# A minibinder for inosine-5'-monophosphate dehydrogenase from Methanosarcinales

Target sequence: MELIAENMQVKDVMTRGVVTVPMESNAVEIAKAMADNSVSAIVAIEDNGETFGVISDVDILRKMKDKNWEIASVEDIMSDSVETINPSATVHDAAELMAAKKVHRLIVMSEETVGASYRPIGILSARDIIKQLFQK

Starting binder: GKSDNIELIARFEGGIYRYDIYIDGDNEIDKKFISELKKEFPQAKVIDISGTKSPFAVLVELEVDSSEDAQKTMKIIRKYYPIPR

Folding the sequences together gives this model.
């Protein structure tokens, strides 16, 4: 990580913006949202506004071989754990977390402190970090 | 410019896409974005949210109900802002 400044933060590198679906969504609806917005990941949101998880295009592809994949739920599709990080965390910390948890994406959660709920504000991918190695 | 100072939250539910686009609104890139988006989608709402707890001054709201319009919306957004795939 020497090609990346030690104090570089997640918010400097992350994909700003999320495409979300309610937790009740099925695989076809999630795939449609991916295609229509040209994104490789979708964030599932609970009724209370909390982030439930992230679903990738590969997660959908894995499910497509199953019977009744079209109606598969968010829980059936996504990985077992959601991994999150603060926008003020360092990119070095993010890379360590990805490696330790064996995930390719972290959901970046809002740091709002007064009267605010946490909400997803972006996604940091391993690709985002890799691209940074060659940014001018 | 401040072309990468944006938060996008898009929600797909019940066949409808809702785009909440948070921007500063005071630079040339933001102004061109708003102009182009409203030209394509006159129903888009531009809301002053300065004075709230948001770090952004402007919220642009757009609701569309077709894949074609969702794709056009994202194409316009990506013309002005680096929203990765």
């Amino acid at each position: 990580m020497e090609l990346i400044a030690e104090n570089m933060q997640v918010k400097d590198v992350m994909t700003r913006g999320v495409v979300t679906v309610p937790m009740e969504s099925n695989a076809v609806e999630i795939a449609k949202a991916m295609a229509d917005n040209s994104v490789s990941a979708i964030v599932a949101i609970e009724d209370n506004g909390e982030t439930f998880g992230v679903i990738s295009d590969v997660d959908i592809l894995r499910k497509m071989k199953d019977k009744n994949w079209e109606i598969a739920s968010v829980e059936d599709i996504m990985s077992d754990s959601v991994e999150t990080i603060n926008p003020s965390a360092t990119v070095h910390d993010a890379a360590e977390l990805m490696a330790a948890k064996k995930v390719h994406r972290l959901i970046v959660m809002s740091e709002e402190t007064v009267g605010a709920s946490y909400r997803p504000i972006g996604i940091l991918s391993a690709r985002d970090i890799i691209k940074q190695l060659f940014q001018k | 410019g401040k072309s990468d100072n944006i938060e996008l939250i898009a929600r797909f539910e019940g066949g409808i896409y809702r785009y909440d686009i948070y921007i500063d609104g005071d630079n040339e890139i933001d102004k061109k974005f708003i102009s182009e988006l409203k030209k394509e989608f006159p129903q888009a709402k531009v809301i002053d949210i300065s004075g709230t707890k948001s770090p952004f001054a402007v919220l642009v709201e757009l609701e569309v109900d077709s894949s074609e319009d969702a794709q056009k919306t994202m194409k316009i957004i990506r013309k002005y802002y680096p929203i990765p795939r």

All structures and outcomes here are computed predictions, and none comes from an experiment.

## The binder's tail and first strand

The first variant makes two loop changes in the binder, Ser54Tyr and Pro84Arg. Ser54 has no lasting contact, while Pro84 rests on target Thr15. The pair is expected to help and becomes the template, the design on which further changes are made. Tyr54 lies against target Arg119, and Arg84 bonds to the backbone of target Val13 and Met14 and pairs with Asp128, despite nearby Lys131. Both longer side chains reach new surface, so either could explain the gain.

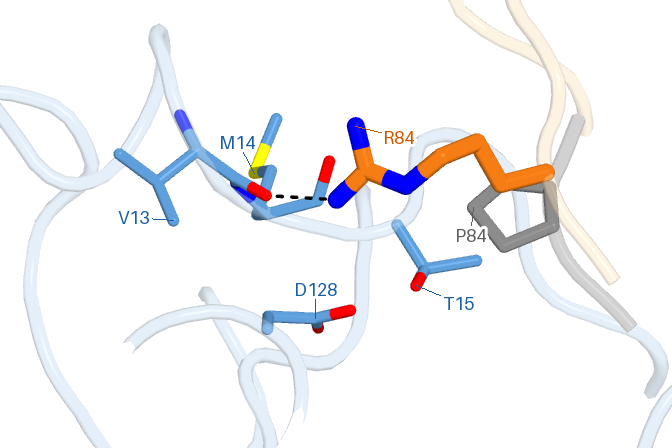
Pro84Arg near target Val13, Met14, Thr15 and Asp128, with the old side chain gray, the new one orange and the target blue. These views use one predicted model apiece and draw its polar contacts as dashes; a bond that most other predictions lack is treated as absent in the text.

Next come Leu8Phe, Gln43Asn, Pro82Lys and Arg85Gln. Leu8 touches target Gly17 and pairs its backbone with Val18. Gln43 is free, Pro82 grazes target Arg16, and Arg85 leans on Ser38. The score is essentially unchanged, and the template stays. The replacements repeat the old contacts, suggesting some tolerance at these positions.

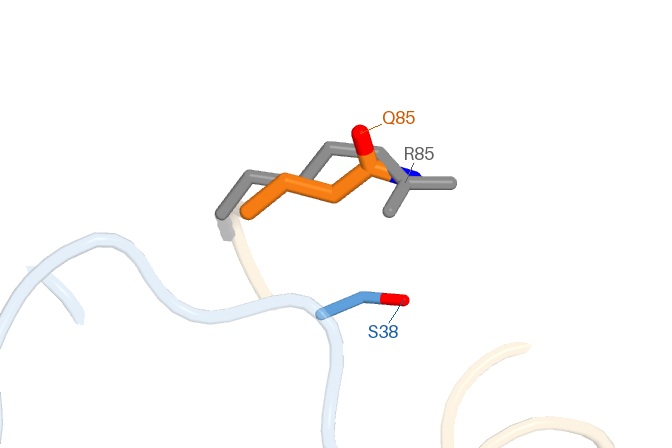
Arg85Gln beside target Ser38.

Leu8His, Glu13Gln and Ile83Trp alter residues lying against target Gly17, Pro22 and Arg16, respectively. This variant is inferior by the score. His8 adds a hydrogen bond to the target's Arg16 backbone, but Trp83 only skims the surface, and binder Ala10 loses a bond to target Thr20. The bulky indole may fit poorly.

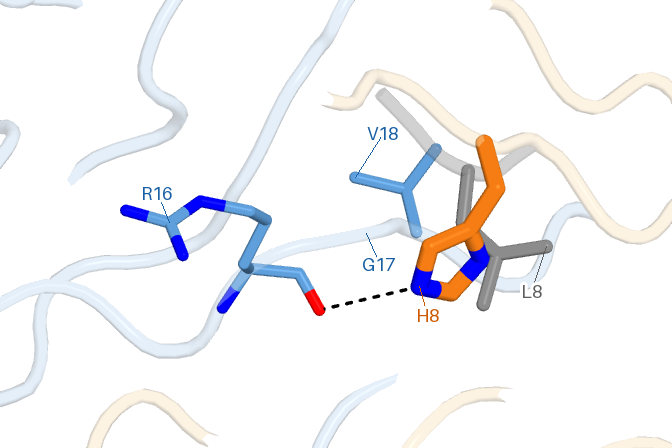
Leu8His with target Arg16, Gly17 and Val18.

## The strand edge and the target's helix

Leu8Asn and Arg11Asn change first-strand residues that touch target Gly17 and Pro22, while Met74Gln changes a helix residue lying on target Asn37. The model finds this variant far less likely to bind. Gln74 hydrogen-bonds to Asn37, but the binder shifts and both asparagines disengage. Asparagine favors strands poorly, which may explain the lost pairing with target Val18.

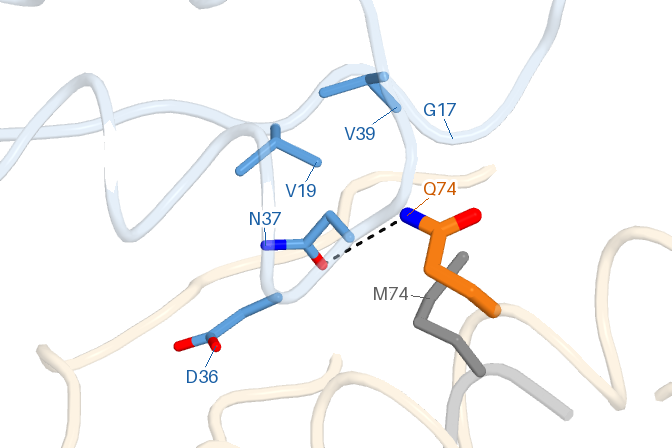
Met74Gln among target Gly17, Val19, Asp36, Asn37 and Val39.

Ser67Val and Met74Phe both fall in the binder's second helix, where Ser67 hydrogen-bonds to target Lys32 and Asp36 and Met74 meets Asn37. They are computed to be strongly unfavorable. The model cannot place the binder reliably, leaving no contacts to interpret. Valine cannot replace the hydroxyl's bonds, and a rigid ring may crowd Asn37, but both explanations are conjecture.

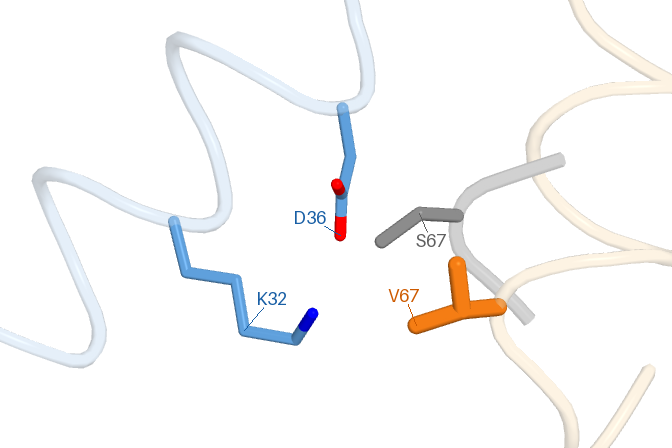
Ser67Val beside target Lys32 and Asp36.

The next variant combines Phe12Met, Glu13Arg, Arg78Tyr and Arg85Val. Phe12 covers target Glu29, Lys32 and Ala33, and Glu13 touches Pro22. Arg78 bonds to the backbone of target Asn37 and Ser38, and Arg85 rests on Ser38. The set is expected to hurt badly. Met12 turns toward target Val19 and Asn37, Arg13 pairs with Glu24, and Val85 moves to Val39. Tyr78 keeps only the Asn37 bond, so weaker anchoring at the end of the target's helix may contribute.

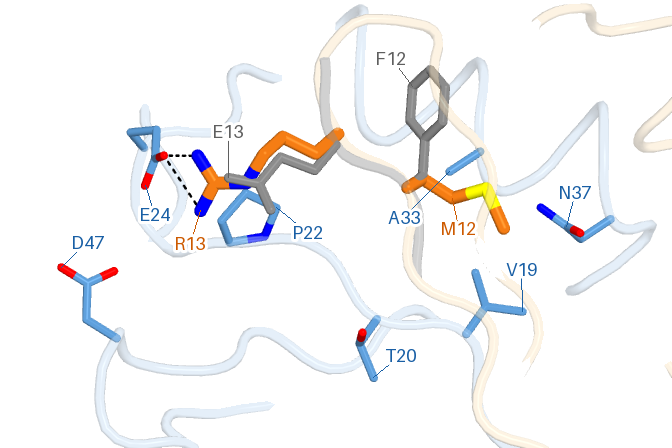
Phe12Met and Glu13Arg near target Val19, Thr20, Pro22, Glu24, Ala33, Asn37 and Asp47.

## The surface along target Arg16 to Pro22

Glu7Asp, Arg11His and Arg84Met replace three charged residues. Glu7 pairs with target Arg119, Arg11 touches Pro22, and Arg84 engages Val13, Met14 and Asp128. The result is superior by the score and becomes the template. Asp7 now pairs with target Arg16, while binder Asp20 takes up Arg119. His11 hydrogen-bonds to target Thr20 and fits against Val21, Pro22 and Ile45. Met84 bonds backbone to backbone with Arg16 and covers Gly17, Val18, Val19 and Val39. Closer fitting to these largely nonpolar patches is a plausible reason, though no change is tested alone.

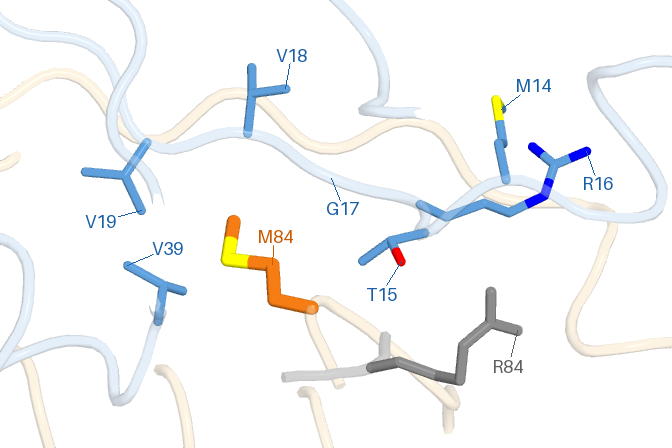
Arg84Met against target Met14 through Val19 and Val39.

Ile9Glu, His11Arg, Met84Gln and Arg85Gln follow. Ile9 touches target Val18 and Arg119, His11 and Met84 occupy their new patches, and Arg85 brushes Thr15. By the model, binding is about as likely as before, so the template is kept. Arg11 gives up the histidine's contacts and approaches the like charge of target Arg119, but Glu9 pairs with that arginine and bonds to Thr20, perhaps compensating. Gln84 preserves the backbone bond to Arg16.

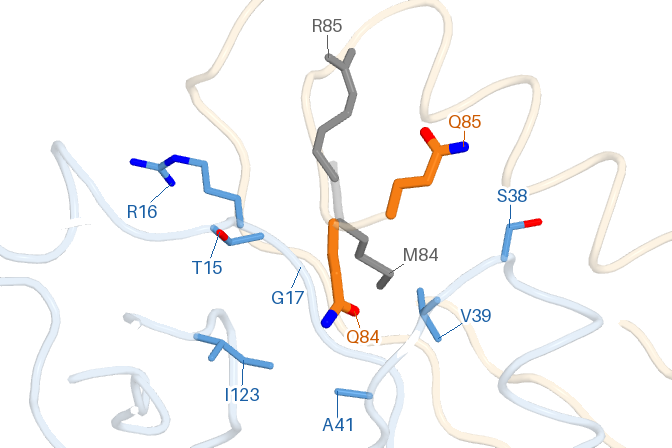
Met84Gln and Arg85Gln near target Thr15, Arg16, Gly17, Ser38, Val39, Ala41 and Ile123.

## The loop around target Val114 and the neighboring strands

Another variant carries Leu8Glu, Lys53Arg, Tyr54Trp and Ile83Val. Leu8 pairs with target Val18, Lys53 touches Glu112, Tyr54 spans Ser110, Glu112 and Val114, and Ile83 meets Arg16. It is far inferior by the score. Glu8 keeps the strand pairing, but the other three replacements lose contact, and binder Asp20 releases target Arg119. The target's loop may not accommodate the larger pair at 53 and 54.

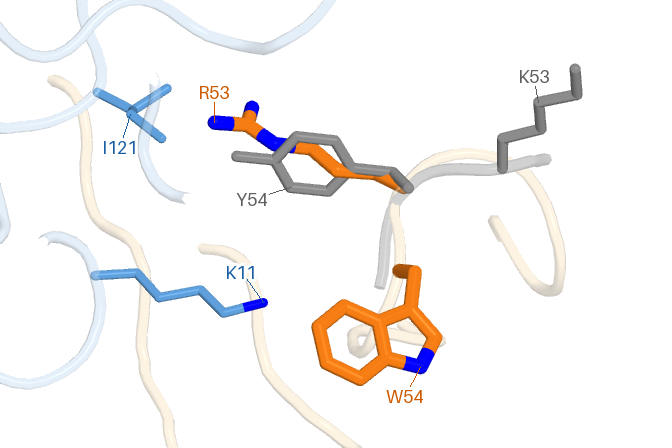
Tyr54Trp and Lys53Arg, with the old binder laid onto the new pose and target Lys11 and Ile121 drawn.

In Asp7Ser, Asp20Tyr, Tyr22Ile and Lys53Ala, the outgoing aspartates pair with target Arg16 and Arg119, the tyrosine meets Val114 and Arg119, and the lysine touches Glu112. These changes are computed to be unfavorable. Ser7 hydrogen-bonds to target Arg119, but Tyr20 finds no partner, and Ile22 and Ala53 hardly reach the target. Removing two acids from a basic surface is a likely cost.

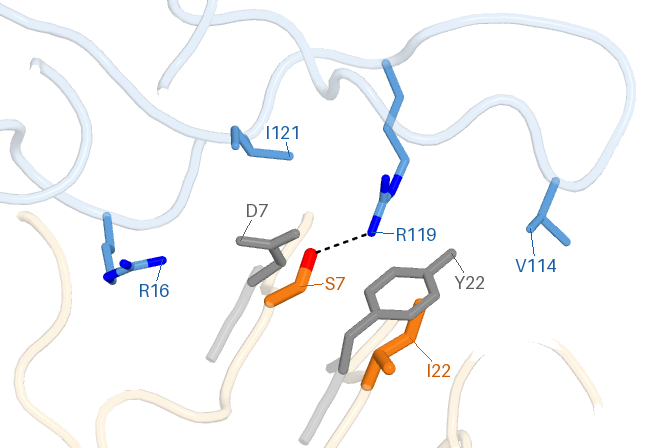
Asp7Ser and Tyr22Ile near target Arg16, Val114, Arg119 and Ile121.

Ala10Val comes with Ile29Glu, Pro82Val and Ile83Val. Ala10 pairs with the backbone of target Val18 and Thr20 and touches Val19. Ile83 rests on target Arg16, while Ile29 and Pro82 make no lasting contact. The model rates this variant more likely to bind, and it becomes the template. Val10 keeps the pairing and adds a bond to Thr20, and binder Arg85 gains a backbone bond to target Ser40. Binder Glu29 remains free, and the tail valines only brush Arg16. Valine's preference for strands may steady the paired edge, though the credit cannot be separated.

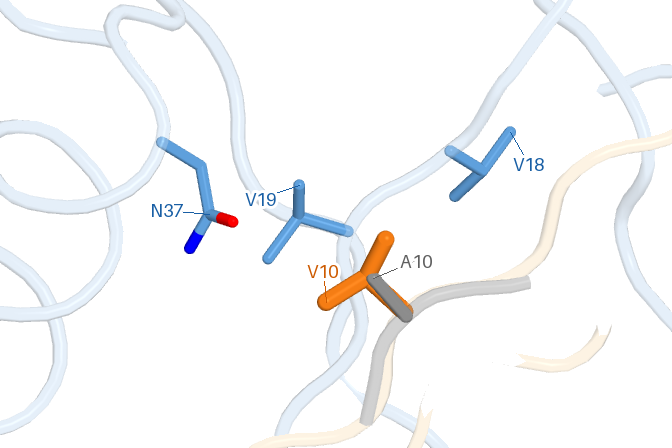
Ala10Val with target Val18, Val19 and Asn37.

Asp4Phe and Gly25Lys alter two loops. Asp4 bonds to target Arg16 through its backbone, and Gly25 has no partner. Their computed effect is neutral, and neither is kept. Phe4 makes the same bond, which needs no particular side chain, and Lys25 stays free.

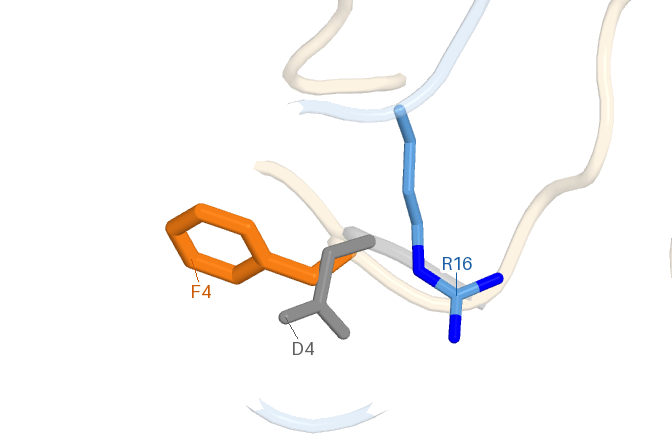
Asp4Phe beside target Arg16.

Phe12Ala and Tyr54Ile remove two rings, one covering target Glu29, Lys32 and Ala33, the other Glu112, Thr113 and Val114. The score holds about level, and the template stands. Ala12 retains its backbone pairing with target Thr20, and Ile54 still touches Val114. Binder His11 loses several contacts, while Asp7 gains a salt bridge to target Arg119. Neither ring appears essential here.

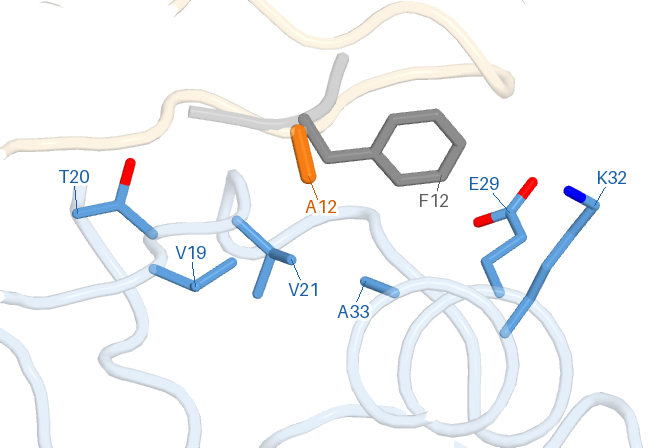
Phe12Ala near target Val19, Thr20, Val21, Glu29, Lys32 and Ala33.

## Polar contacts at target Thr20 and Asp36

His11Leu, Tyr17Trp, Ser67Asn and Arg85Thr all alter hydrogen-bonding residues. His11 bonds to target Thr20, Tyr17 to Asp36, Ser67 to Lys32 and Asp36, and the Arg85 backbone to Ser40. The combination is expected to hurt. Leu11 and Trp17 still touch the target, and Asn67 holds Lys32, but the other bonds from these side chains vanish, along with the Ser40 link. Nonpolar contact seems an inadequate substitute.

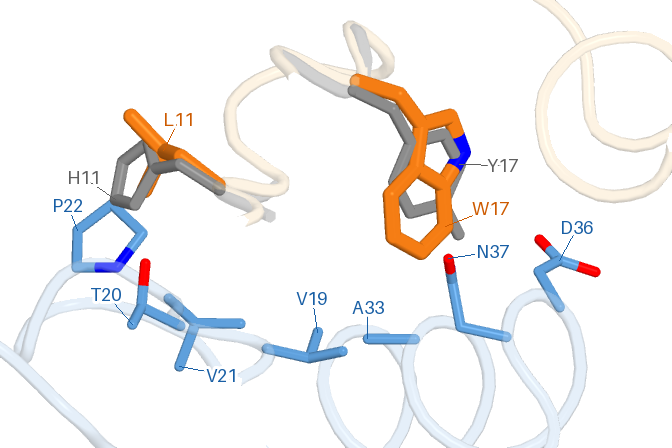
His11Leu and Tyr17Trp against target Val19 through Pro22, Ala33, Asp36 and Asn37.

Asp7Asn, Leu8Gln, His11Phe and Tyr17Lys change residues engaging target Arg16, Val18, Thr20 and Asp36, respectively. Binding becomes much less likely, by the model. Lys17 forms a salt bridge with Asp36, but the binder shifts, the other replacements make only glancing contact, and Val10 loses its backbone bonds. One new charge pair apparently cannot offset an unzipped strand.

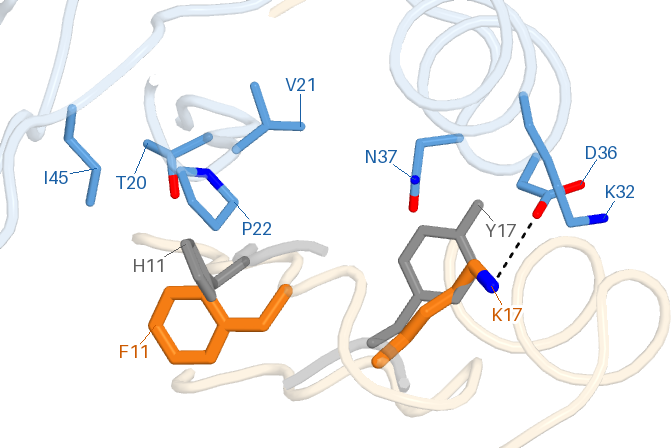
His11Phe and Tyr17Lys near target Thr20, Val21, Pro22, Lys32, Asp36, Asn37 and Ile45.

Tyr17Phe removes the hydroxyl that bonds to target Asp36, and Arg85Leu changes the residue whose backbone holds Ser40. The pair is inferior by the score. Phe17 still lies on target Ala33 and Asp36, but both hydrogen bonds disappear. This suggests a role for the hydroxyl, although the tail could share the cost.

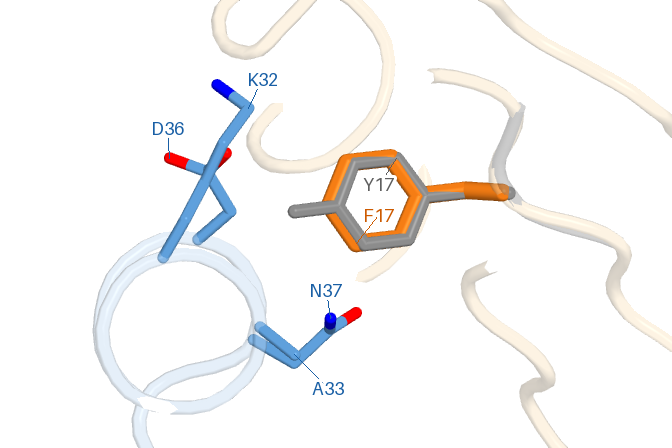
Tyr17Phe beside target Lys32, Ala33, Asp36 and Asn37.

## The two flanks of the paired strand

Glu13Ser, Tyr54Lys, Val83Ile and Met84Gln are tried together. Glu13 touches target Pro22, Tyr54 covers Glu112 to Val114, Val83 grazes Arg16, and Met84 spans Arg16 to Val18 and Val39. The variant is computed to be unfavorable. Ser13 keeps Pro22 and Ile83 touches lightly, while Lys54 scarcely meets Glu112 and Gln84 moves to Thr15 and Ile123. Gln84 was tolerated earlier, so losing the Val114 contact is a reasonable suspect.

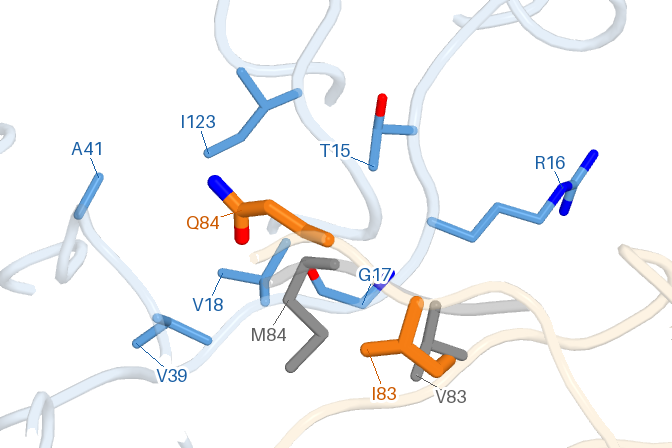
Met84Gln and Val83Ile near target Thr15 through Val18, Val39, Ala41 and Ile123.

Ile9Glu and His11Arg return, now with Val10Ala and Tyr54Ser. Ile9 touches target Arg119, Val10 and His11 bond to Thr20, and Tyr54 lies on the Val114 loop. This set is expected to hurt. Glu9 bonds to Thr20, but Ala10 loses the extra bond there, Arg11 makes little contact, and Ser54 lets go. Since Glu9 and Arg11 appeared together in a neutral variant, the smaller residues at 10 and 54 are the likelier causes.

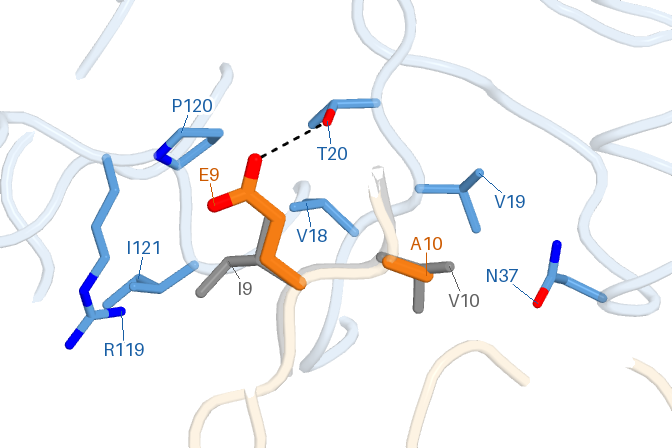
Val10Ala and Ile9Glu near target Val18, Val19, Thr20, Asn37 and Arg119 through Ile121.

Asp4Glu and Glu13Asp swap acids at positions touching target Arg16 and Pro22. They are expected to make little difference, and the template is unchanged. Both contacts survive, so side-chain length seems unimportant here.

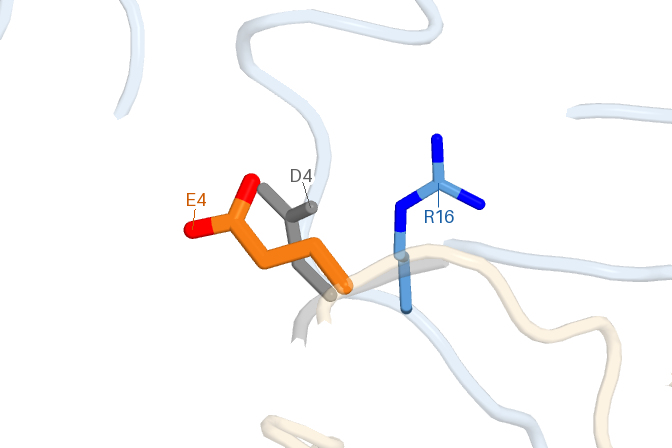
Asp4Glu beside target Arg16.

## What the target favors

The best design is the template established with Ala10Val, and it is far superior to the start by the score, with a confidently predicted interface. It carries Glu7Asp, Ala10Val, Arg11His, Ile29Glu, Ser54Tyr, Pro82Val, Ile83Val and Pro84Met.

Final binder: GKSDNIDLIVHFEGGIYRYDIYIDGDNEEDKKFISELKKEFPQAKVIDISGTKYPFAVLVELEVDSSEDAQKTMKIIRKYYVVMR

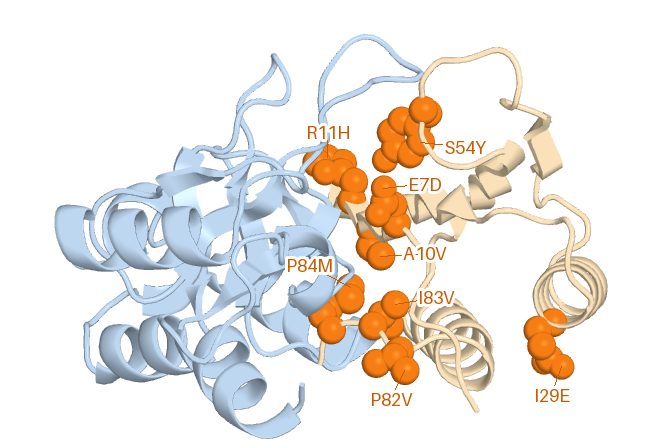
The final complex, with the target pale blue, the binder pale orange and side chains differing from the start as orange spheres.

The predictions favor a binder strand whose positions 8, 10 and 12 pair with the target's Val18 to Thr20 edge. Valine suits position 10, and histidine at 11 combines hydrogen bonding with a close fit, while the ring at 12 appears dispensable. On the target's helix, they favor polar partners: binder Tyr17, Ser67 and Gln71 around Asp36, and Tyr19 and Arg78 at Asn37, with flexible Met74 alongside.

On the flanks, the model prefers acids at binder positions 7 and 20 facing target Arg16 and Arg119, tyrosine or isoleucine at 54 against Val114, and methionine at 84 over the Val18 and Val39 patch. It disfavors variants that loosen the strand pairing, remove hydrogen bonds to Asp36 or pull the binder's loop away from Val114. Because the changes always came in groups, these patterns are firmer than the case for any single residue.